# Edits to a nanobody against a phosphotransferase IIA component

The target is the lichenan-specific phosphotransferase enzyme IIA component from the Terrabacteria group.

Target sequence: MAEEESMELISFGIVASAGQARSLAMEAIAQAREGDIEGARKTLEESREVGLQAHDEQTKLLSREASGDHVPVDVLLVHAQDHLMTSMLCQDLAEEIIALHERIAAK

Starting nanobody, numbered sequentially along the chain: QVQLVESGGGLVQPGGSLRLSCAASGFDFEYYWINWVRQPPGKGLEWVSGIFVELNYKTYADSVEGRFTIIRDNDKKMVYLQMTSLKTEDTAVYYCAREKPGSKFGSGKELDVEGQGTQVTVSS

Here is the predicted structure of the unmutated complex.
Amino acid sequence: MAEEESMELISFGIVASAGQARSLAMEAIAQAREGDIEGARKTLEESREVGLQAHDEQTKLLSREASGDHVPVDVLLVHAQDHLMTSMLCQDLAEEIIALHERIAAK
Amino acid sequence: QVQLVESGGGLVQPGGSLRLSCAASGFDFEYYWINWVRQPPGKGLEWVSGIFVELNYKTYADSVEGRFTIIRDNDKKMVYLQMTSLKTEDTAVYYCAREKPGSKFGSGKELDVEGQGTQVTVSS
């Protein structure tokens, strides 16, 4: 029973959480590049914690659609989904980049 | 470190104009609600305006709508409050503040970082 205003707030929340998660993932990469591997991993953990809020909202929307309860789609929701997907990819790549910097520092 | 630094306060006459500045550093301010709140003499905090920076989505308290304009400058990482038609009741310390990470409300209720404030005095 989501209302139009409820969908708008969901979309704002996804953009905020996903964007913040992406920013933290990029910060983690910067820490690793400067040799702070432990700090980088801690910052990436914070990124994942913030990103869980957006991921959980997406999961609810997908479950609702799959059960036959159509989710209304607008440009704001599409924008939010783009941020969510790119932030998740950024987190995955940040994990790999941190591991690479760790291997380089060990030489 | 996360910082917000306000400036631009001063003494103005009723009907005058003033522009407050908020410099953001230490975080990616585009993905946050940035708010102006104020504290009039002897009173509590009152929310004035908010902006979700990435979408340029702006909200205003009824008492200032039509007189105040919140403005972003992404290149300089600045948020401004352009105040016009100032009244004596606008006299307050004005604070720039960020909403907590993950906040989806631009209502000034979940602030986690704020600046030191800048005094605005409207007096004839």
């Amino acid at each position: 029973m989501a209302e139009e205003e409820s969908m708008e707030l969901i979309s704002f929340g996804i953009v905020a959480s996903a964007g913040q998660a992406r920013s933290l993932a990029m910060e983690a990469i910067a820490q690793a590049r400067e040799g702070d591997i432990e700090g980088a991993r801690k910052t990436l953990e914070e990124s994942r914690e913030v990103g869980l809020q957006a991921h959980d909202e997406q999961t609810k929307l997908l479950s609702r659609e799959a059960s036959g309860d159509h989710v209304p789609v607008d440009v704001l929701l599409v924008h939010a989904q783009d941020h969510l997907m790119t932030s998740m990819l950024c987190q995955d790549l940040a994990e790999e980049i941190i591991a690479l910097h760790e291997r380089i520092a060990a030489k | 470190q996360v910082q917000l630094v306000e400036s631009g306060g001063g003494l103005v006459q009723p009907g005058g104009s003033l522009r407050l500045s908020c410099a953001a550093s230490g975080f990616d301010f585009e993905y946050y609600w940035i708010n102006w709140v104020r504290q009039p003499p002897g009173k509590g905090l009152e929310w004035v305006s908010g902006i979700f920076v990435e979408l340029n989505y702006k909200t205003y308290a009824d008492s200032v709508e039509g007189r105040f304009t919140i403005i972003r400058d992404n290149d300089k990482k600045m948020v401004y409050l352009q105040m016009t038609s100032l009244k004596t009741e606008d006299t307050a310390v004005y604070y720039c503040a960020r909403e907590k990470p993950g906040s989806k409300f631009g209502s000034g209720k979940e602030l986690d970082v704020e600046g030191q404030g800048t005094q605005v005095t409207v007096s004839s």

Every structure and binding outcome described here is computed rather than measured.

Mutant 1. Two binder edits come together, aspartate 28 to glycine and tyrosine 57 to histidine. Asp28 touches and hydrogen-bonds to target Ser23, while Tyr57 rests against target Phe12. The model estimates that the pair greatly boosts binding. Gly28 bonds to Ser23 through its backbone, and His57 keeps the Phe12 contact. Binder Tyr32, Phe52 and Leu55 gain contacts with target Ser23, Phe12 and Val15, respectively, which suggests a closer overall fit. Neither edit can be credited alone here, and the double mutant becomes the incumbent, the design on which further edits are made.

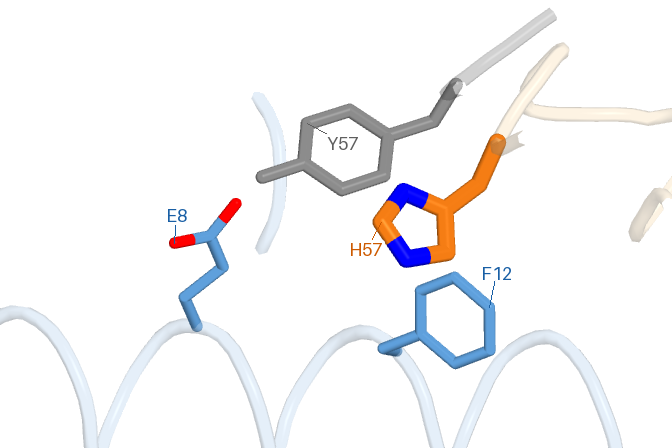
Tyrosine 57 to histidine near target Glu8 and Phe12, with the old side chain gray, the new one orange and target residues blue. These views use one predicted model apiece and draw its polar contacts as dashes; only those that persist from model to model count as bonds in the text.

Mutant 2. The edits are tryptophan 33 to aspartate and serine 103 to alanine. In the incumbent, Trp33 lies against target Phe12, and the Ser103 backbone bonds to target Gln20. With these edits, the binder is predicted to grip the target far worse. No reliable bound arrangement emerges. Trading a broad aromatic ring for a small charged group beside Phe12 is plausibly costly, although either edit could contribute. Both are discarded.

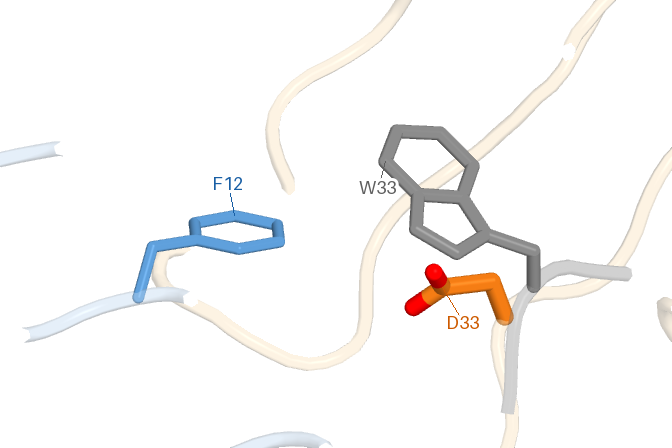
Tryptophan 33 to aspartate beside target Phe12, with the mutant laid onto the incumbent's pose.

Mutant 3. The edit is proline 101 to lysine, replacing a ring that contacts target Leu24. When it is applied, binding is expected to weaken sharply. Lys101 only grazes target Glu49, Val50 and Gln53. Binder Gly28 and Tyr32 lose their interactions with target Ser23, and binder Phe52 parts from target Phe12. Proline probably supplies both a nonpolar contact and a backbone restraint that flexible lysine cannot. The incumbent stands.

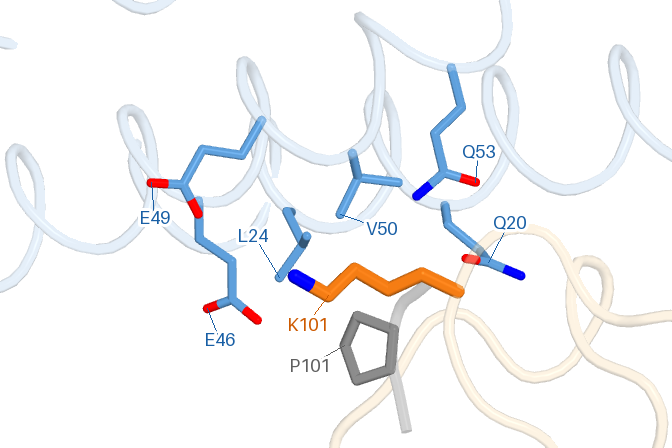
Proline 101 to lysine among target Leu24, Glu49, Val50 and Gln53.

Mutant 4. Glutamate 110 to aspartate shortens a binder side chain that has no persistent contact with the target. The computed verdict on binding is favorable. Asp110 keeps the negative charge and likewise makes no lasting contact, so the interface does not explain the gain. This mutant becomes the incumbent.

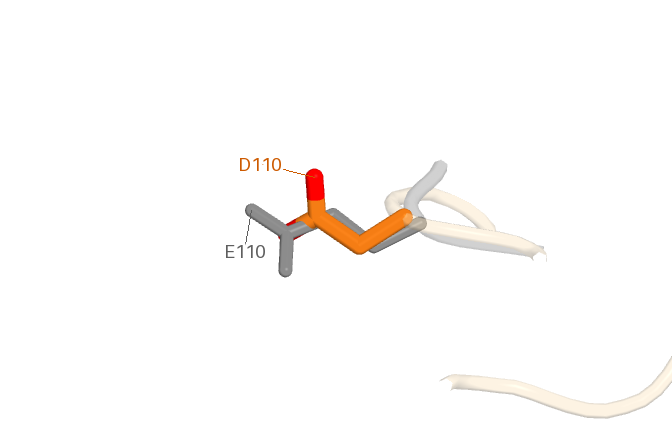
Glutamate 110 to aspartate, with no target residue near enough to be drawn.

Mutant 5. Phenylalanine 27 to tyrosine adds a hydroxyl to a binder ring that only brushes target Ser23 and Glu27. For this binder, the edit is predicted to hinder binding severely. Tyr27 lies against Glu27 and hydrogen-bonds to it, but the binder shifts. Its Gly28 and Tyr32 lose their hold on target Ser23, and its Leu55 leaves target Val15. One new hydrogen bond apparently cannot repay the disturbance to established contacts, and Phe27 stays.

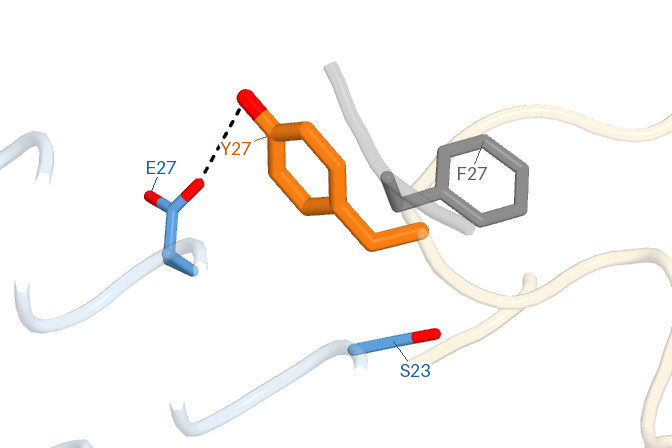
Phenylalanine 27 to tyrosine near target Ser23 and Glu27.

Mutant 6. Neighboring binder residues change, proline 101 to glutamate and glycine 102 to proline. Pro101 touches target Leu24, and the Gly102 backbone bonds to target Gln20. The expected effect is much weaker binding. Glu101 scarcely reaches target Gln20 and Gln53, while Pro102 meets target Ala16, Ser17, Gln20 and Val50 without the hydrogen bond. Binder Lys104 gains a salt bridge to target Glu57 but leaves Ala16. Binder Ser103 loses its bond to Gln20, and binder Phe105 its contact with target Phe12. Moving the proline probably reshapes the loop, and neither edit is kept.

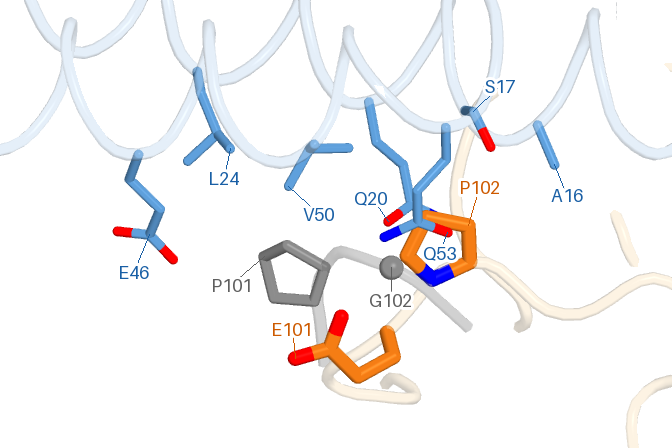
Glycine 102 to proline and proline 101 to glutamate, with target Ala16, Ser17, Gln20, Leu24, Val50 and Gln53.

Mutant 7. The edit is tyrosine 31 to tryptophan. Binder Tyr31 sits against target Gly19, Gln20 and His83, and its backbone bonds to Gln20. The model estimates that the edit greatly diminishes binding, and it cannot place the mutant with confidence. A helical glycine such as Gly19 leaves a shallow hollow, which may accommodate a single ring better than tryptophan's fused pair. Tyr31 is retained.

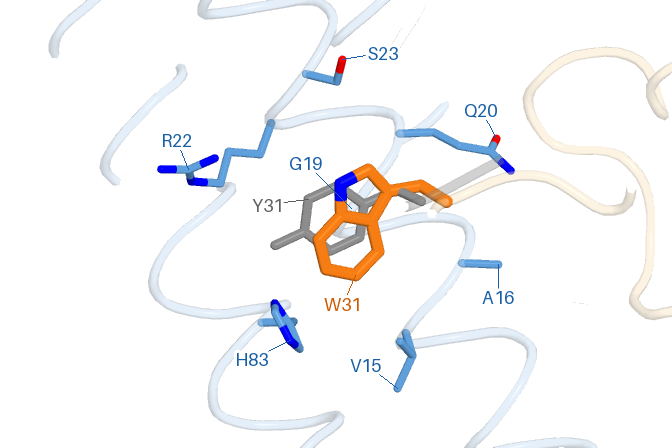
Tyrosine 31 to tryptophan near target Gly19, Gln20 and His83.

Mutant 8. Leucine 55 to threonine alters a binder residue nestled among target Phe12, Val15 and Leu76. With this edit, the predicted grip on the target is far worse. Thr55 reaches only Phe12, and binder Lys104 loses target Ala16. The shorter, more polar, beta-branched side chain seems unable to fill this hydrophobic patch. The incumbent is unchanged.

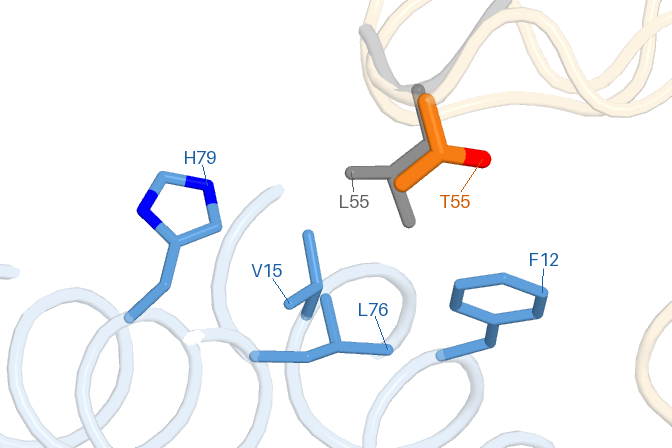
Leucine 55 to threonine among target Phe12, Val15, Leu76 and His79.

Mutant 9. The edits are tryptophan 33 to phenylalanine and glycine 102 to tyrosine. Trp33 contacts target Phe12, and Gly102 makes a backbone hydrogen bond to target Gln20. When both are applied, modelled binding weakens greatly. No dependable complex is available to show why. The smaller ring may cover Phe12 less well, or tyrosine may crowd a loop that runs close to the target helix. Both edits are dropped.

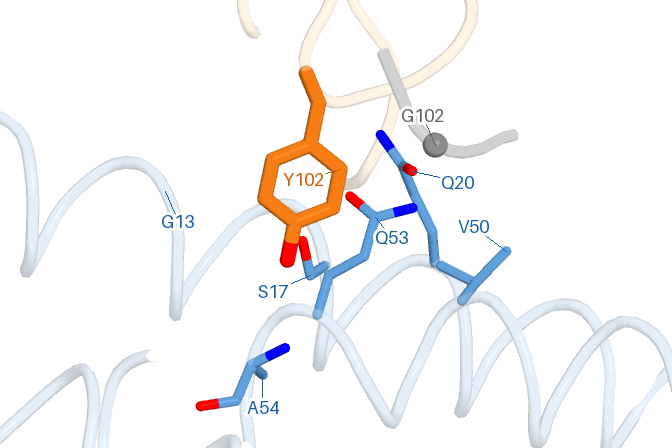
Glycine 102 to tyrosine, laid onto the incumbent's pose, near target Ser17, Gln20, Val50 and Gln53.

Mutant 10. Tryptophan 33 to aspartate is paired with histidine 57 to tyrosine. Both outgoing binder rings touch target Phe12. The computed verdict is strongly unfavorable, and the binder's placement is uncertain. Tyr57 is compatible with Phe12 in the starting design, whereas Asp33 also appears in mutant 2. Suspicion therefore falls on the aspartate, although neither mutant isolates it. The incumbent remains.

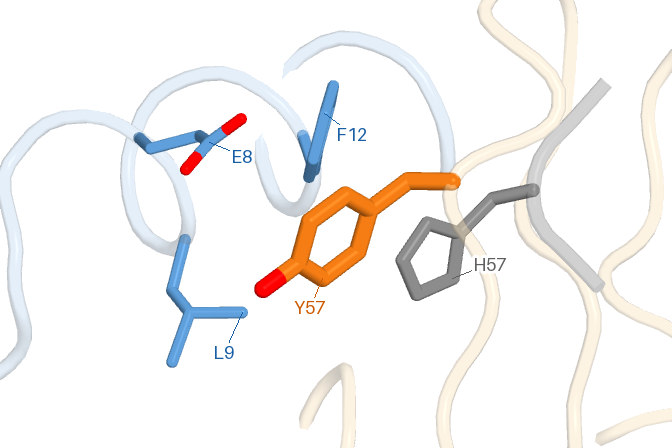
Histidine 57 to tyrosine beside target Glu8, Leu9 and Phe12.

Mutant 11. Serine 103 to alanine is now made alone, at a residue whose backbone bonds to target Gln20. For this binder, the edit is predicted to hinder binding greatly. Ala103 has no consistent target contact. Binder Gly102 gains a backbone bond to target Gln53, but binder Tyr32, Leu55 and Lys104 lose target Ser23, Val15 and Gly13, respectively. Since alanine has the same backbone atoms, the serine hydroxyl may act indirectly by holding the loop in shape. Ser103 stays.

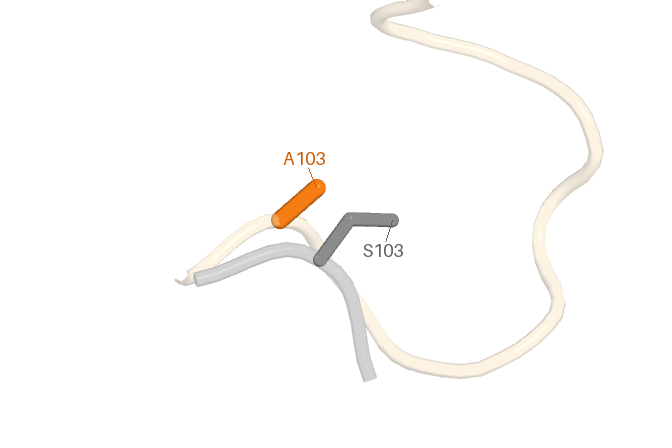
Serine 103 to alanine, with no target residue close enough to be shown.

Mutant 12. Phenylalanine 52 to tyrosine modifies a binder ring that lies against target Phe12, Val15 and Ala16. The expected effect is that binding gets much weaker. The mutant has no trustworthy bound position. A reasonable inference is that this nonpolar patch offers the added hydroxyl neither room nor a hydrogen-bond partner. Phe52 is retained.

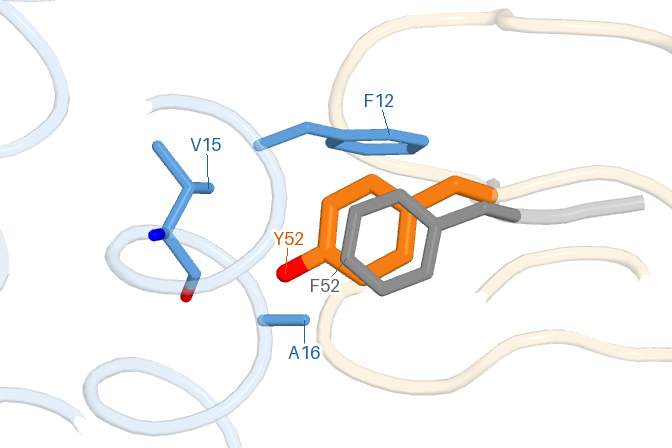
Phenylalanine 52 to tyrosine near target Phe12, Val15 and Ala16.

Mutant 13. The edits are glycine 28 to isoleucine and histidine 57 to tyrosine. The Gly28 backbone bonds to target Ser23, and His57 touches target Phe12. The model estimates that the pair diminishes binding. Ile28 keeps the backbone bond and also leans on Ser23, while Tyr57 still meets Phe12. These contacts do not explain the decline or show which edit causes it, and neither is carried forward.

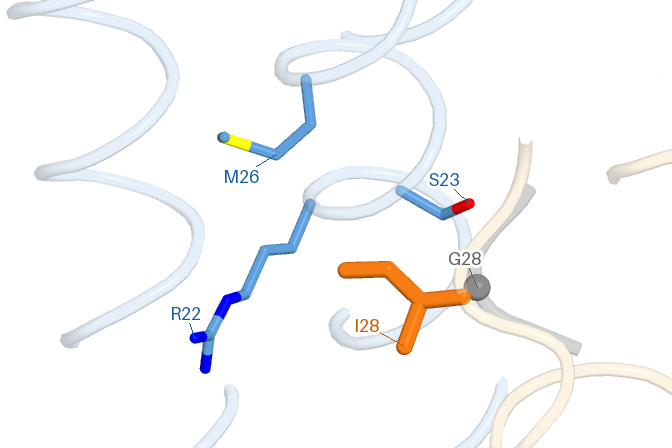
Glycine 28 to isoleucine near target Arg22, Ser23 and Met26.

Mutant 14. Lysine 104 to glutamine replaces a binder side chain that rests on target Gly13 and Ala16. With this edit, the binder is predicted to grip the target better. Gln104 preserves both contacts and adds hydrogen bonds to target Ser17 and the backbone of Gly13. Its neutral amide can both donate and accept hydrogen bonds, which probably suits this uncharged stretch of helix better than lysine's charged tip. This mutant becomes the incumbent.

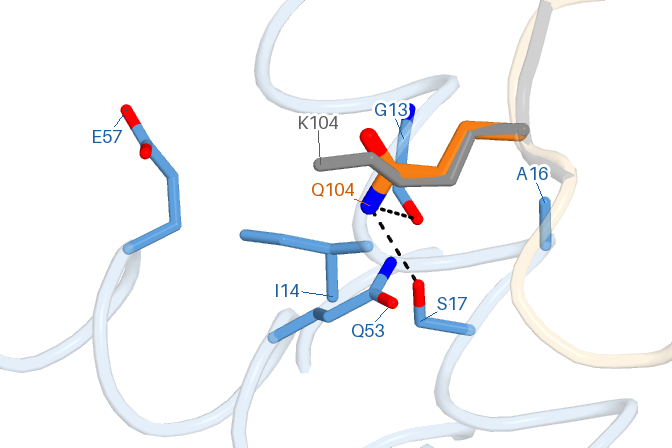
Lysine 104 to glutamine beside target Gly13, Ala16 and Ser17.

Mutant 15. Glycine 28 to aspartate restores the starting residue where the binder's backbone bonds to target Ser23. When it is applied, binding is expected to weaken greatly. Asp28 touches Ser23 without that bond, and binder Gln104 loses target Ala16. This single reversal suggests that glycine contributes to the gain in mutant 1, perhaps because its small size and flexibility let the backbone settle against the helix. The incumbent keeps Gly28.

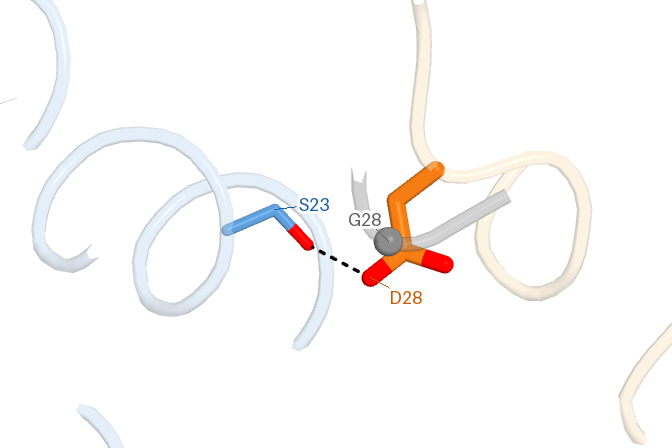
Glycine 28 to aspartate beside target Ser23.

Mutant 16. The edits are leucine 55 to isoleucine and glutamine 104 to phenylalanine. Leu55 contacts target Phe12, Val15 and Leu76, while Gln104 lies on target Gly13 and Ala16 and bonds to Gly13 and Ser17. The predicted effect is far weaker binding, with no well-defined complex. Phenylalanine cannot make the amide's hydrogen bonds, and isoleucine shares the beta branching of the threonine in mutant 8, so either edit may be responsible. Both are discarded.

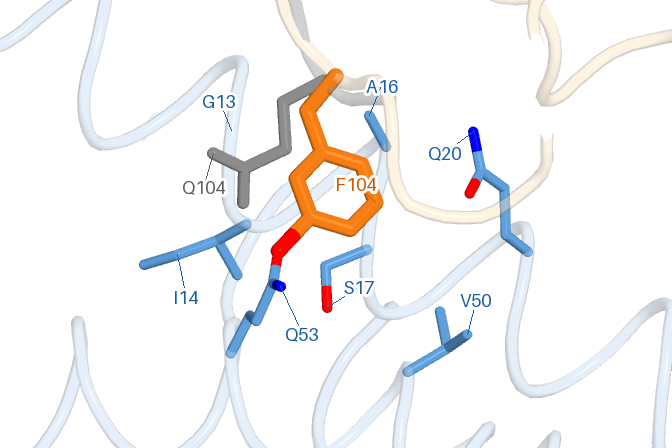
Glutamine 104 to phenylalanine near target Gly13, Ala16, Ser17 and Gln53.

The best design overall is mutant 14, which carries aspartate 28 to glycine, tyrosine 57 to histidine, lysine 104 to glutamine and glutamate 110 to aspartate. It is predicted to bind far better than the starting nanobody, and its interface is modelled with confidence.

Final sequence: QVQLVESGGGLVQPGGSLRLSCAASGFGFEYYWINWVRQPPGKGLEWVSGIFVELNHKTYADSVEGRFTIIRDNDKKMVYLQMTSLKTEDTAVYYCAREKPGSQFGSGKDLDVEGQGTQVTVSS

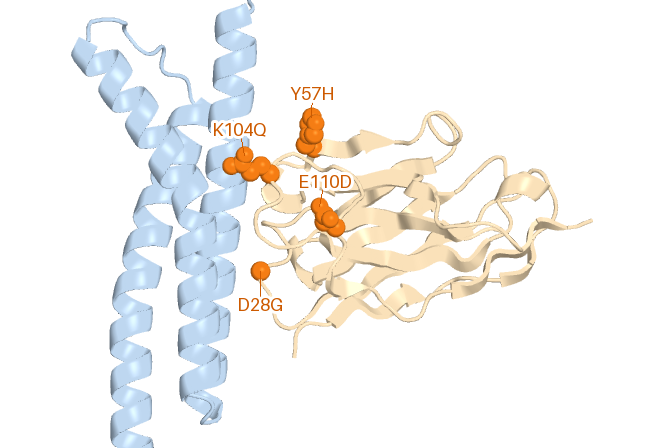
The whole final complex, with the target pale blue, the binder pale orange and side chains that differ from the start as orange spheres.

Against this target, the predictions favor closely fitted rings and nonpolar side chains around target Phe12. Binder Trp33, Phe52, Leu55, His57 and Phe105 all touch it, and together they extend to target Leu9, Gly13, Val15, Ala16 and Leu76. Further along the helix, binder Tyr31 and Tyr32 cover target Gly19, Gln20 and Ser23. Polar side chains suit places where they have partners, with binder Glu54 bonding to target His79 and His83, and binder Gln104 to target Gly13 and Ser17.

The predictions also favor small residues where the binder's backbone makes the bond: Gly28 at target Ser23, Gly102 at target Gln20 and Gln53, and Ser103 at Gln20, next to binder Pro101 on target Leu24. Aspartate is preferred at binder position 110, for no evident interfacial reason. Changes to avoid in the binder include added polarity at 52 or 55 and probably 33, a larger ring at 31, aspartate at 28, and disturbance of the loop from 101 to 103. A new hydrogen bond or salt bridge is not expected to help when it comes at the cost of the surrounding fit.